# Design review: a minibinder for a Nocardioides helix-turn-helix domain-containing protein

Target sequence: MPADSFDPDVKEAARARLRARAEETRRKASPELTARQVAGLLGCPVSRVIDWAGSEALYAFASEEGLRFPEWQFPDGQRVPYLDLVLPSFGAATRHPYTVEGFLADVPHEELDDLTAVQWLIRGGHPEPVVQLAMSVARGF

Starting binder sequence: SPLYYFLKQVVKNAKSIEAGKELIASKLLELEDEFGEPSKEEIKSIEKQVENALKELEEKLAAQ

Co-folded model of the target and the binder:
Amino acid sequence: MPADSFDPDVKEAARARLRARAEETRRKASPELTARQVAGLLGCPVSRVIDWAGSEALYAFASEEGLRFPEWQFPDGQRVPYLDLVLPSFGAATRHPYTVEGFLADVPHEELDDLTAVQWLIRGGHPEPVVQLAMSVARGF
Amino acid sequence: SPLYYFLKQVVKNAKSIEAGKELIASKLLELEDEFGEPSKEEIKSIEKQVENALKELEEKLAAQ
Repeated sequence: MPADSFDPDVKEAARARLRARAEETRRKASPELTARQVAGLLGCPVSRVIDWAGSEALYAFASEEGLRFPEWQFPDGQRVPYLDLVLPSFGAATRHPYTVEGFLADVPHEELDDLTAVQWLIRGGHPEPVVQLAMSVARGF
Repeated sequence: SPLYYFLKQVVKNAKSIEAGKELIASKLLELEDEFGEPSKEEIKSIEKQVENALKELEEKLAAQ
């Protein structure tokens, strides 16, 4: 039936299936920790990890199986400092784990002496340049 | 732009061209939901960025 290309219910179901497949593909490609695993890594109670997620001192996203914590924020078993200042600057973009990781962990920035934000912060760099750069991520396409 | 950083992750992580295209299509739908229909200039920029990312991914996968 050719009607399914302009039937809104069929289109929405197809979009939902695409999102679900893309989400699964992303999860398989990017290592993520549970709150319990983070607690073990950091040597702290799980309740502390949950508190840090709630205050954006750690980045977490929801999955069907609970909160997931991408590994980029734990270089050498240490938390990246100042995430509670940086993450709010993304605005709605924090809903997109690939975008957050791409910005913070993969792309070096000239403003950060050609370091990624994670490298800059873990080495004692000041969070304000990272905050300013992150604000640009929340703008449009 | 959020697309630029997302595409870096796609090139890094996708195991096939088909997986990469799937991730990109889903992301573009999300961005349209958030920001509305892109302008003609934005469409041209999006198409260029996506084309470059898929080329990089293809080259990376061919080298493995």

Every structure here is a prediction, and each verdict on binding is computed from those models rather than measured.

## 1. Pro2Gln + Asp33Glu

Pro2Gln + Asp33Glu comes out behind the starting design in the prediction. Originally, binder Pro2 rests against target Val137, Gly140 and Phe141, while binder Asp33 forms salt bridges with target Arg15 and Arg19. The variant cannot be placed reliably, and neither edit can be blamed alone. The starting design remains the current lead.

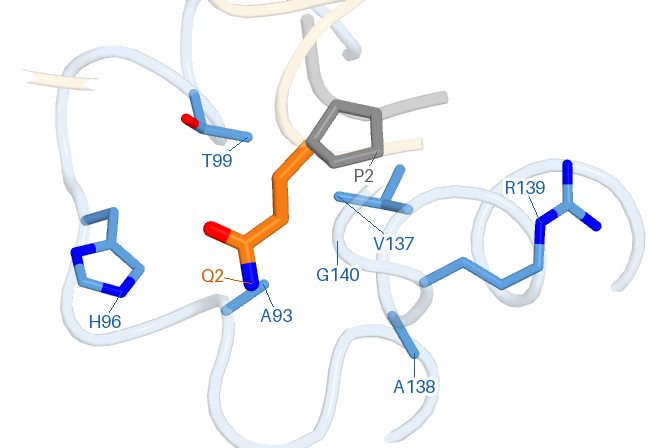
Pro2Gln near target Val137 and Gly140, with the old side chain gray, the new one orange and target residues blue. Each close-up shows one of several predicted models, with close polar atoms joined by dashes; the discussion ignores those that don't recur across predictions.

## 2. Ser1Pro

Ser1Pro is strongly disfavored by the calculation and is dropped. Ser1, at the binder's N-terminus, hydrogen-bonds to the backbone of target Phe141. Proline's ring may constrain the terminus awkwardly, but there is no dependable model of the complex to confirm this.

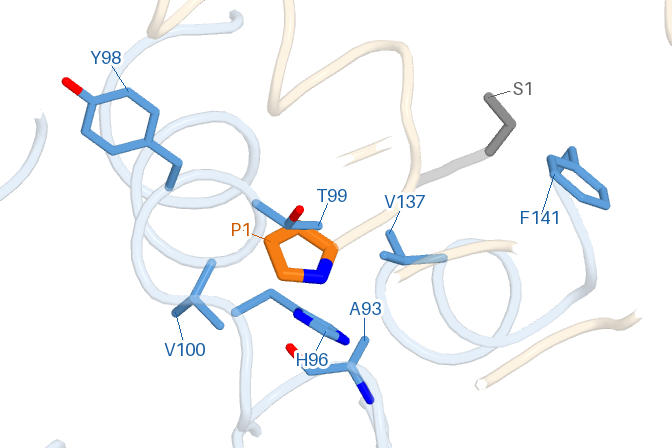
Ser1Pro laid onto the earlier design's pose, near target Val137 and Phe141.

## 3. Gln9Gly

With Gln9Gly, predicted affinity rises sharply, and this design becomes the current lead. In the binder's first helix, Gln9 lies against target Tyr98, Glu101 and Gly102 and hydrogen-bonds to Asp106. Glycine only grazes Tyr98, but binder Pro2, Phe6 and Lys8 gain contacts with target Thr94, His96 and Val107, respectively. Removing the side chain probably lets the helix seat better, outweighing lost hydrogen bonds here and at binder Lys27 and Glu30.

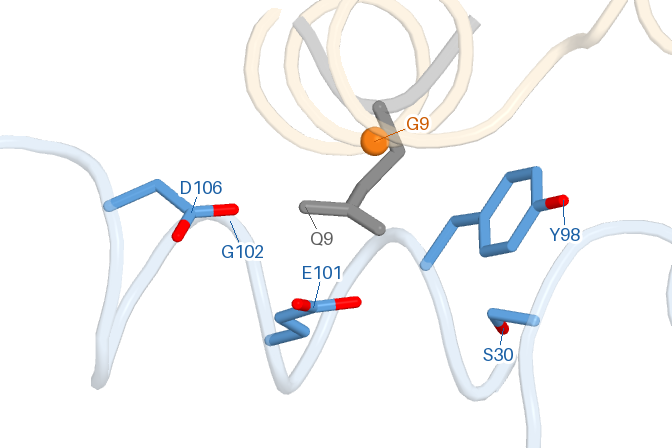
Gln9Gly beside target Tyr98, Glu101, Gly102 and Asp106.

## 4. Pro2Ala + Ser26Asp

The modelled interface deteriorates with Pro2Ala + Ser26Asp, so both edits are discarded. Binder Ala2 keeps most of proline's contacts but loses target Phe141. In the binder's second helix, Asp26 replaces a marginal serine contact with salt bridges to target Arg17 and Arg21, while binder Lys12, Lys15 and Glu22 lose contacts. The new charge pairs do not secure an overall gain, though the edits' separate effects are unknown.

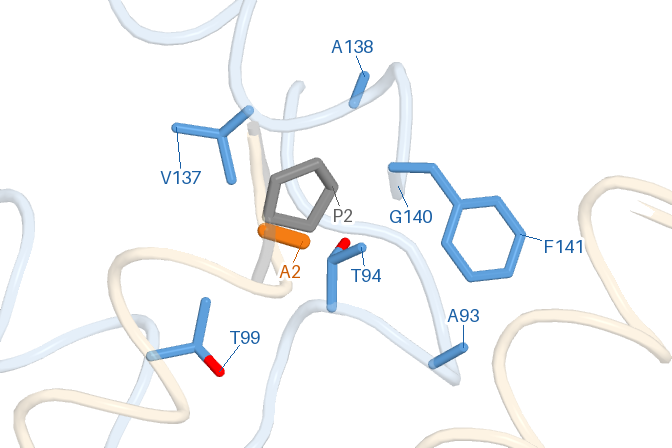
Pro2Ala near target Thr94, Val137, Gly140 and Phe141.

## 5. Leu23Lys

Leu23Lys is predicted to be very harmful, and the current lead stands. Leu23, in the binder's second helix, nestles among target Ala22, Thr25, Arg26 and Tyr98. The lysine variant has no trustworthy placement. A charged group plausibly suits this snug site less well than a nonpolar one.

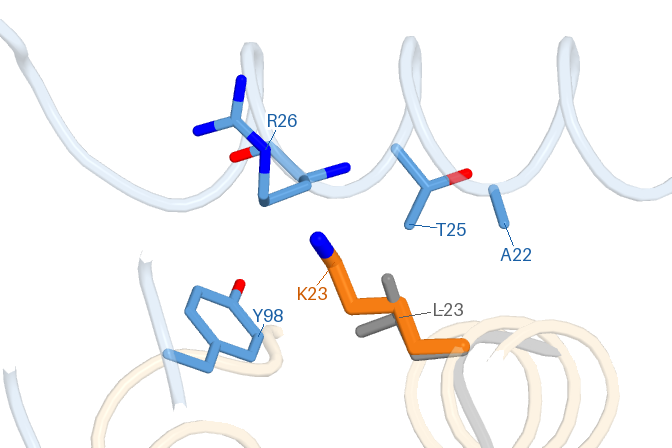
Leu23Lys laid onto the earlier design's pose, near target Ala22, Thr25, Arg26 and Tyr98.

## 6. Phe6Ser + Leu23Asp

Phe6Ser + Leu23Asp falls far behind in the prediction and is set aside. Serine removes the binder ring that meets target His96 and Tyr98, while aspartate puts a charge in the Leu23 site. The binding arrangement becomes uncertain. Lost hydrophobic contact is a likely cause, but it cannot be divided between the edits.

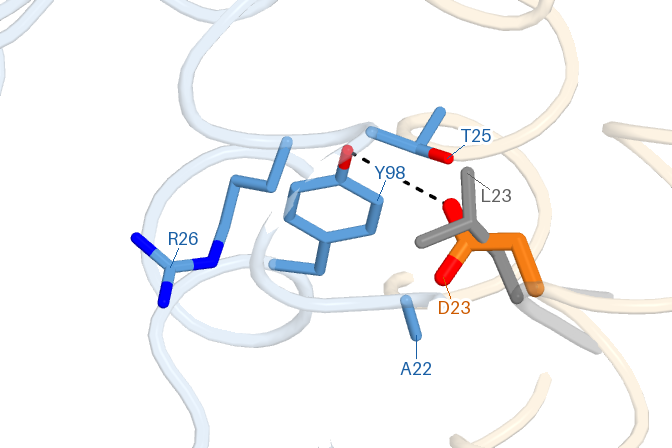
Leu23Asp near target Ala22, Thr25, Arg26 and Tyr98.

## 7. Glu30Asp + Phe35Arg

The calculation favors Glu30Asp + Phe35Arg, making it the current lead. Both edits sit in the binder's second helix. Glu30 only brushes target His96, whereas Asp30 forms a salt bridge with target Arg19. Arg35 keeps phenylalanine's contact with target Phe141 and adds hydrogen bonds to the backbone of Ala138 and Gly140. Binder Ser1 also gains a backbone hydrogen bond with target Arg139. Either edit could account for the gain.

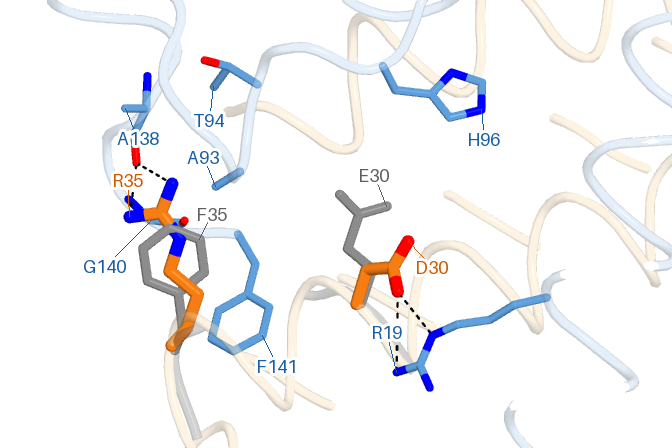
Glu30Asp + Phe35Arg with target Arg19, Ala138, Gly140 and Phe141.

## 8. Leu3Asn

Predicted affinity falls steeply with Leu3Asn, which is not kept. Binder Leu3 shares a backbone hydrogen bond with target Phe141. Asn3 still touches that residue but loses the bond, and binder Ser1 loses its bonds to target Val137, Arg139 and Phe141. Leucine may therefore help position the start of the first helix against the target's tail.

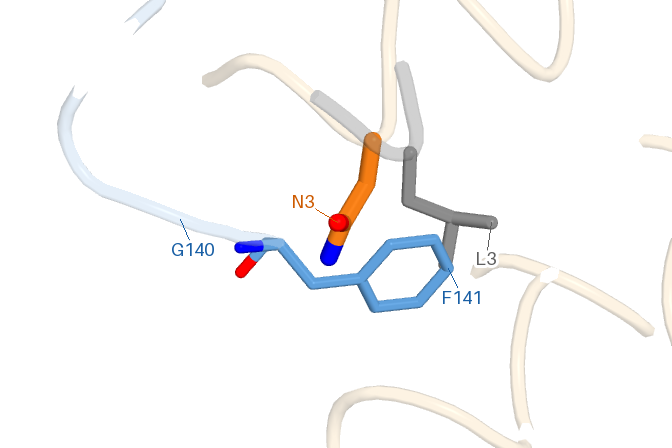
Leu3Asn beside target Gly140 and Phe141.

## 9. Phe6Leu

For Phe6Leu, the modelled interface deteriorates markedly, leaving the current lead in place. Binder Phe6 lies against target His96 and Tyr98, while leucine makes only glancing contact with Tyr98 and Thr99. Binder Ser1 also loses backbone bonds to target Val137 and Arg139. Hydrophobicity alone seems insufficient here.

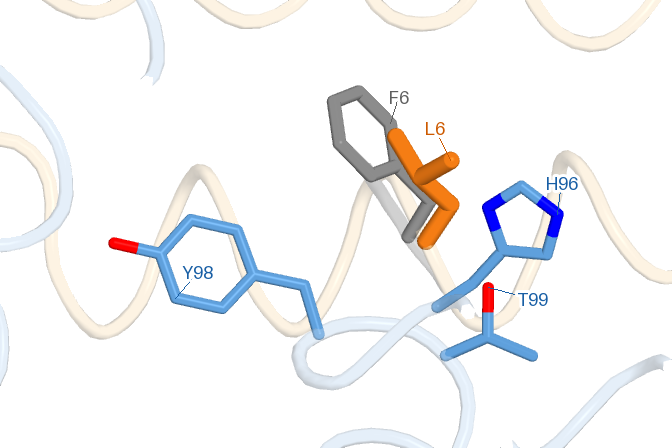
Phe6Leu beside target His96, Tyr98 and Thr99.

## 10. Phe6Ile

Phe6Ile is heavily disfavored by the calculation and is dropped. The model cannot settle where this binder sits. Together with the leucine result, this suggests that target His96 and Tyr98 need the reach and flat face of an aromatic ring.

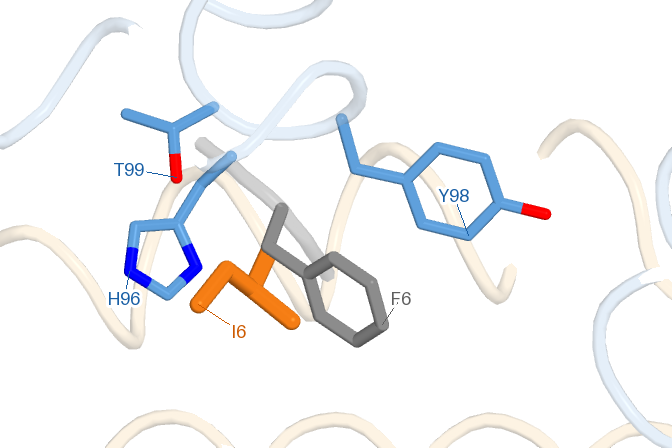
Phe6Ile beside target His96, Tyr98 and Thr99.

## 11. Ser26Asp + Arg35Asn

Ser26Asp + Arg35Asn trails the current lead in the prediction and is discarded. Binder Asp26 fits more closely than serine against target Leu18, Arg19 and Ala22, forming a salt bridge with Arg19. The shorter Asn35 keeps the hydrogen bond to target Gly140 but loses the one to Ala138, and binder Ser1 loses backbone bonds. Arginine's reach may matter, but Asp26, never tested alone, could also be responsible.

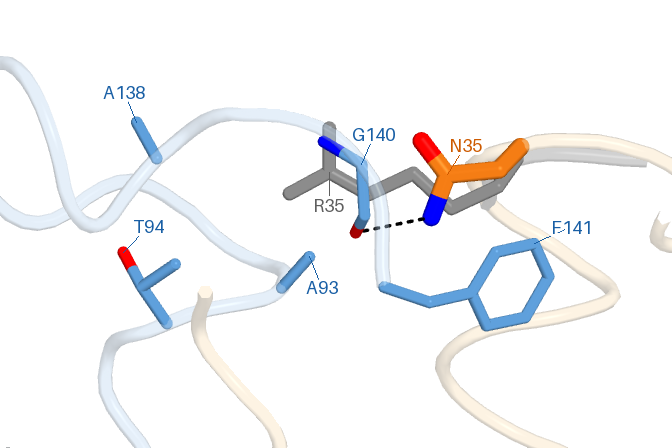
Arg35Asn near target Ala138, Gly140 and Phe141.

## 12. Asn13His

Asn13His improves the modelled interface and becomes the current lead. In the binder's first helix, Asn13 touches target Tyr98 and hydrogen-bonds to Ser30. Histidine keeps Tyr98 and exchanges the Ser30 bond for contact and a hydrogen bond with target Glu101. A ring that can also donate a hydrogen bond appears to suit these aromatic and acidic neighbors.

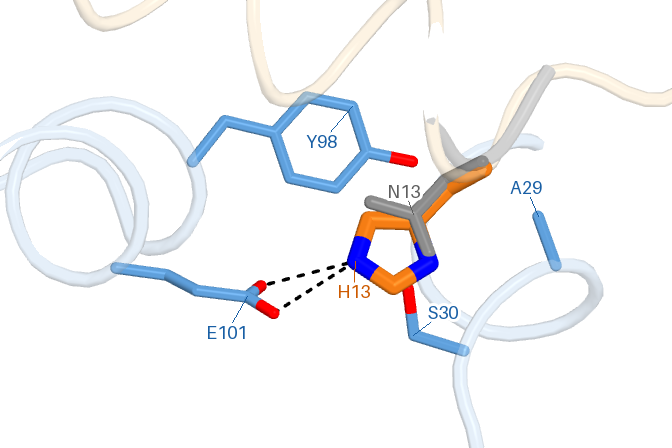
Asn13His among target Ser30, Tyr98 and Glu101.

## 13. Ser1Met

Ser1Met leaves predicted affinity about the same and is not adopted. Binder Ser1 hydrogen-bonds to the backbone of target Val137, Arg139 and Phe141, whereas methionine only skims these and Ser136. Those bonds thus seem dispensable, and their loss alone probably does not explain the earlier setbacks.

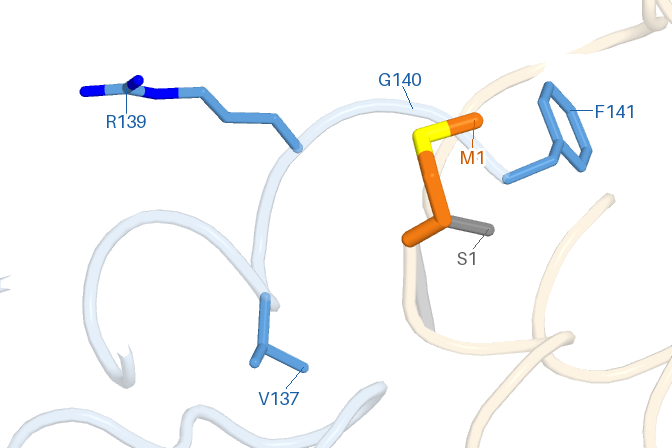
Ser1Met near target Val137, Arg139 and Phe141.

## 14. Gly9Glu + Glu34Lys

Gly9Glu + Glu34Lys is predicted to be severely harmful, so neither edit is retained, and no reliable complex emerges. Binder Glu9 restores bulk near target Tyr98 and brings negative charge toward Glu101 and Asp106. Lys34 reverses the charge of a binder residue that touches target Ala93 and hydrogen-bonds to its backbone. Either could be the cause.

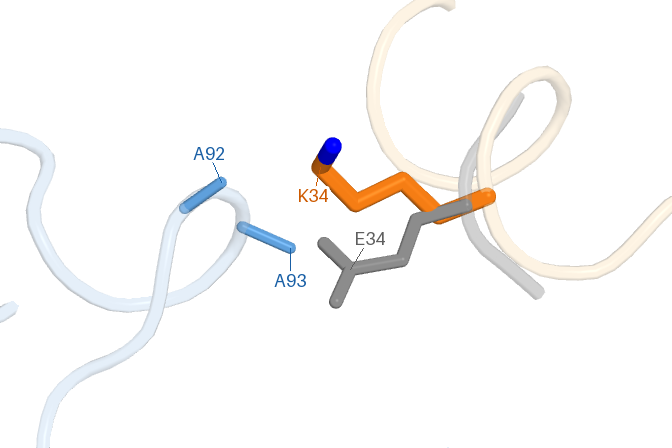
Glu34Lys laid onto the earlier design's pose, near target Ala92 and Ala93.

## 15. His13Trp

His13Trp comes out roughly level in the prediction, so histidine stays. Binder Trp13 preserves the contact with target Tyr98 and the hydrogen bond to Glu101, and extends to Ala29, Ser30 and Pro31. The features both rings share seem to matter more than the added surface.

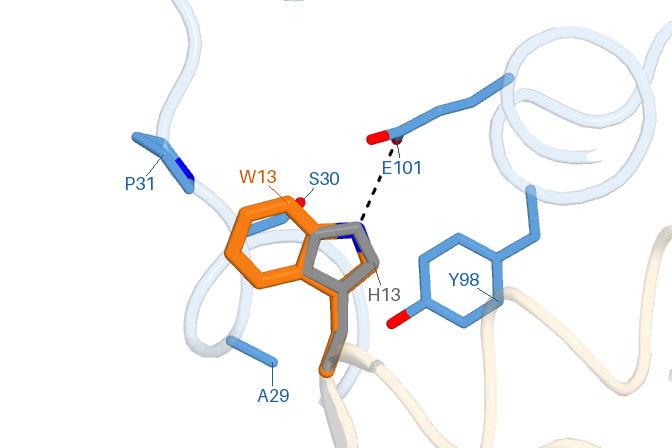
His13Trp among target Ala29, Ser30, Pro31, Tyr98 and Glu101.

## 16. Glu22Ile

Glu22Ile is predicted to be harmless but no better, and is not carried forward. Binder Ile22 keeps contact with target Arg21 and Ala22 while giving up glutamate's salt bridge to Arg21 and hydrogen bond to Thr25. Binder Glu18 now pairs with Arg21, which may compensate.

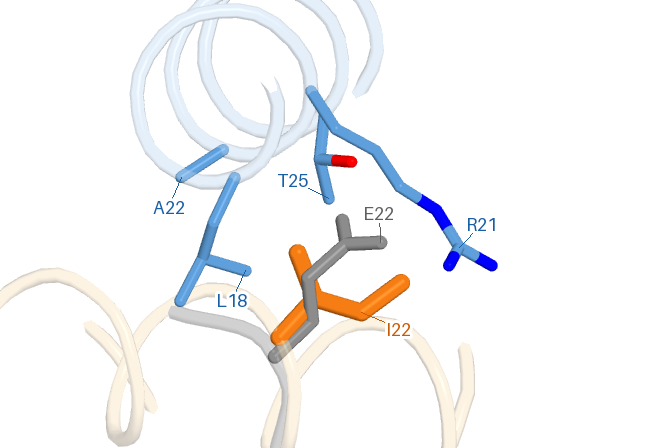
Glu22Ile beside target Arg21, Ala22 and Thr25.

## What the predictions favor

The best design carries Gln9Gly + Asn13His + Glu30Asp + Phe35Arg. It comes out far ahead of the start in the prediction, with a confidently modelled interface.

Final binder sequence: SPLYYFLKGVVKHAKSIEAGKELIASKLLDLEDERGEPSKEEIKSIEKQVENALKELEEKLAAQ

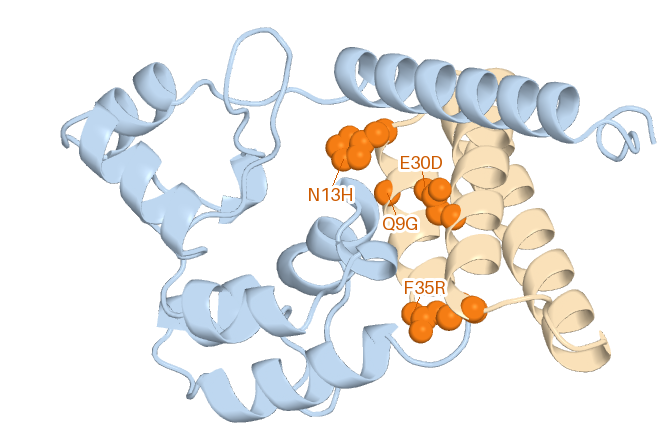
The final complex, with the target pale blue, the binder pale orange and side chains that differ from the start as orange spheres.

Around target Tyr98, the predictions favor an aromatic ring at binder position 6, glycine at 9, and a hydrogen-bonding ring at 13 that reaches target Glu101. Binder Tyr5 lies broadly against target Phe103, Val107 and their neighbors, though it is untested.

At the target's tail, they favor keeping binder Leu3, with Pro2 and Arg35 supported only by paired edits. Along the binder's second helix, the preferred design has nonpolar Leu23 and sets acidic Asp30 and Asp33 opposite target Arg19 and Arg15, although neither acid's contribution is isolated. Binder positions 1 and 22 tolerate methionine and isoleucine, respectively.

The calculations argue against proline at binder position 1, asparagine at 3, aliphatic replacements at 6 and lysine at 23. Less certainly, they discourage bulk at 9, aspartate at 23 or 26, and lysine at 34.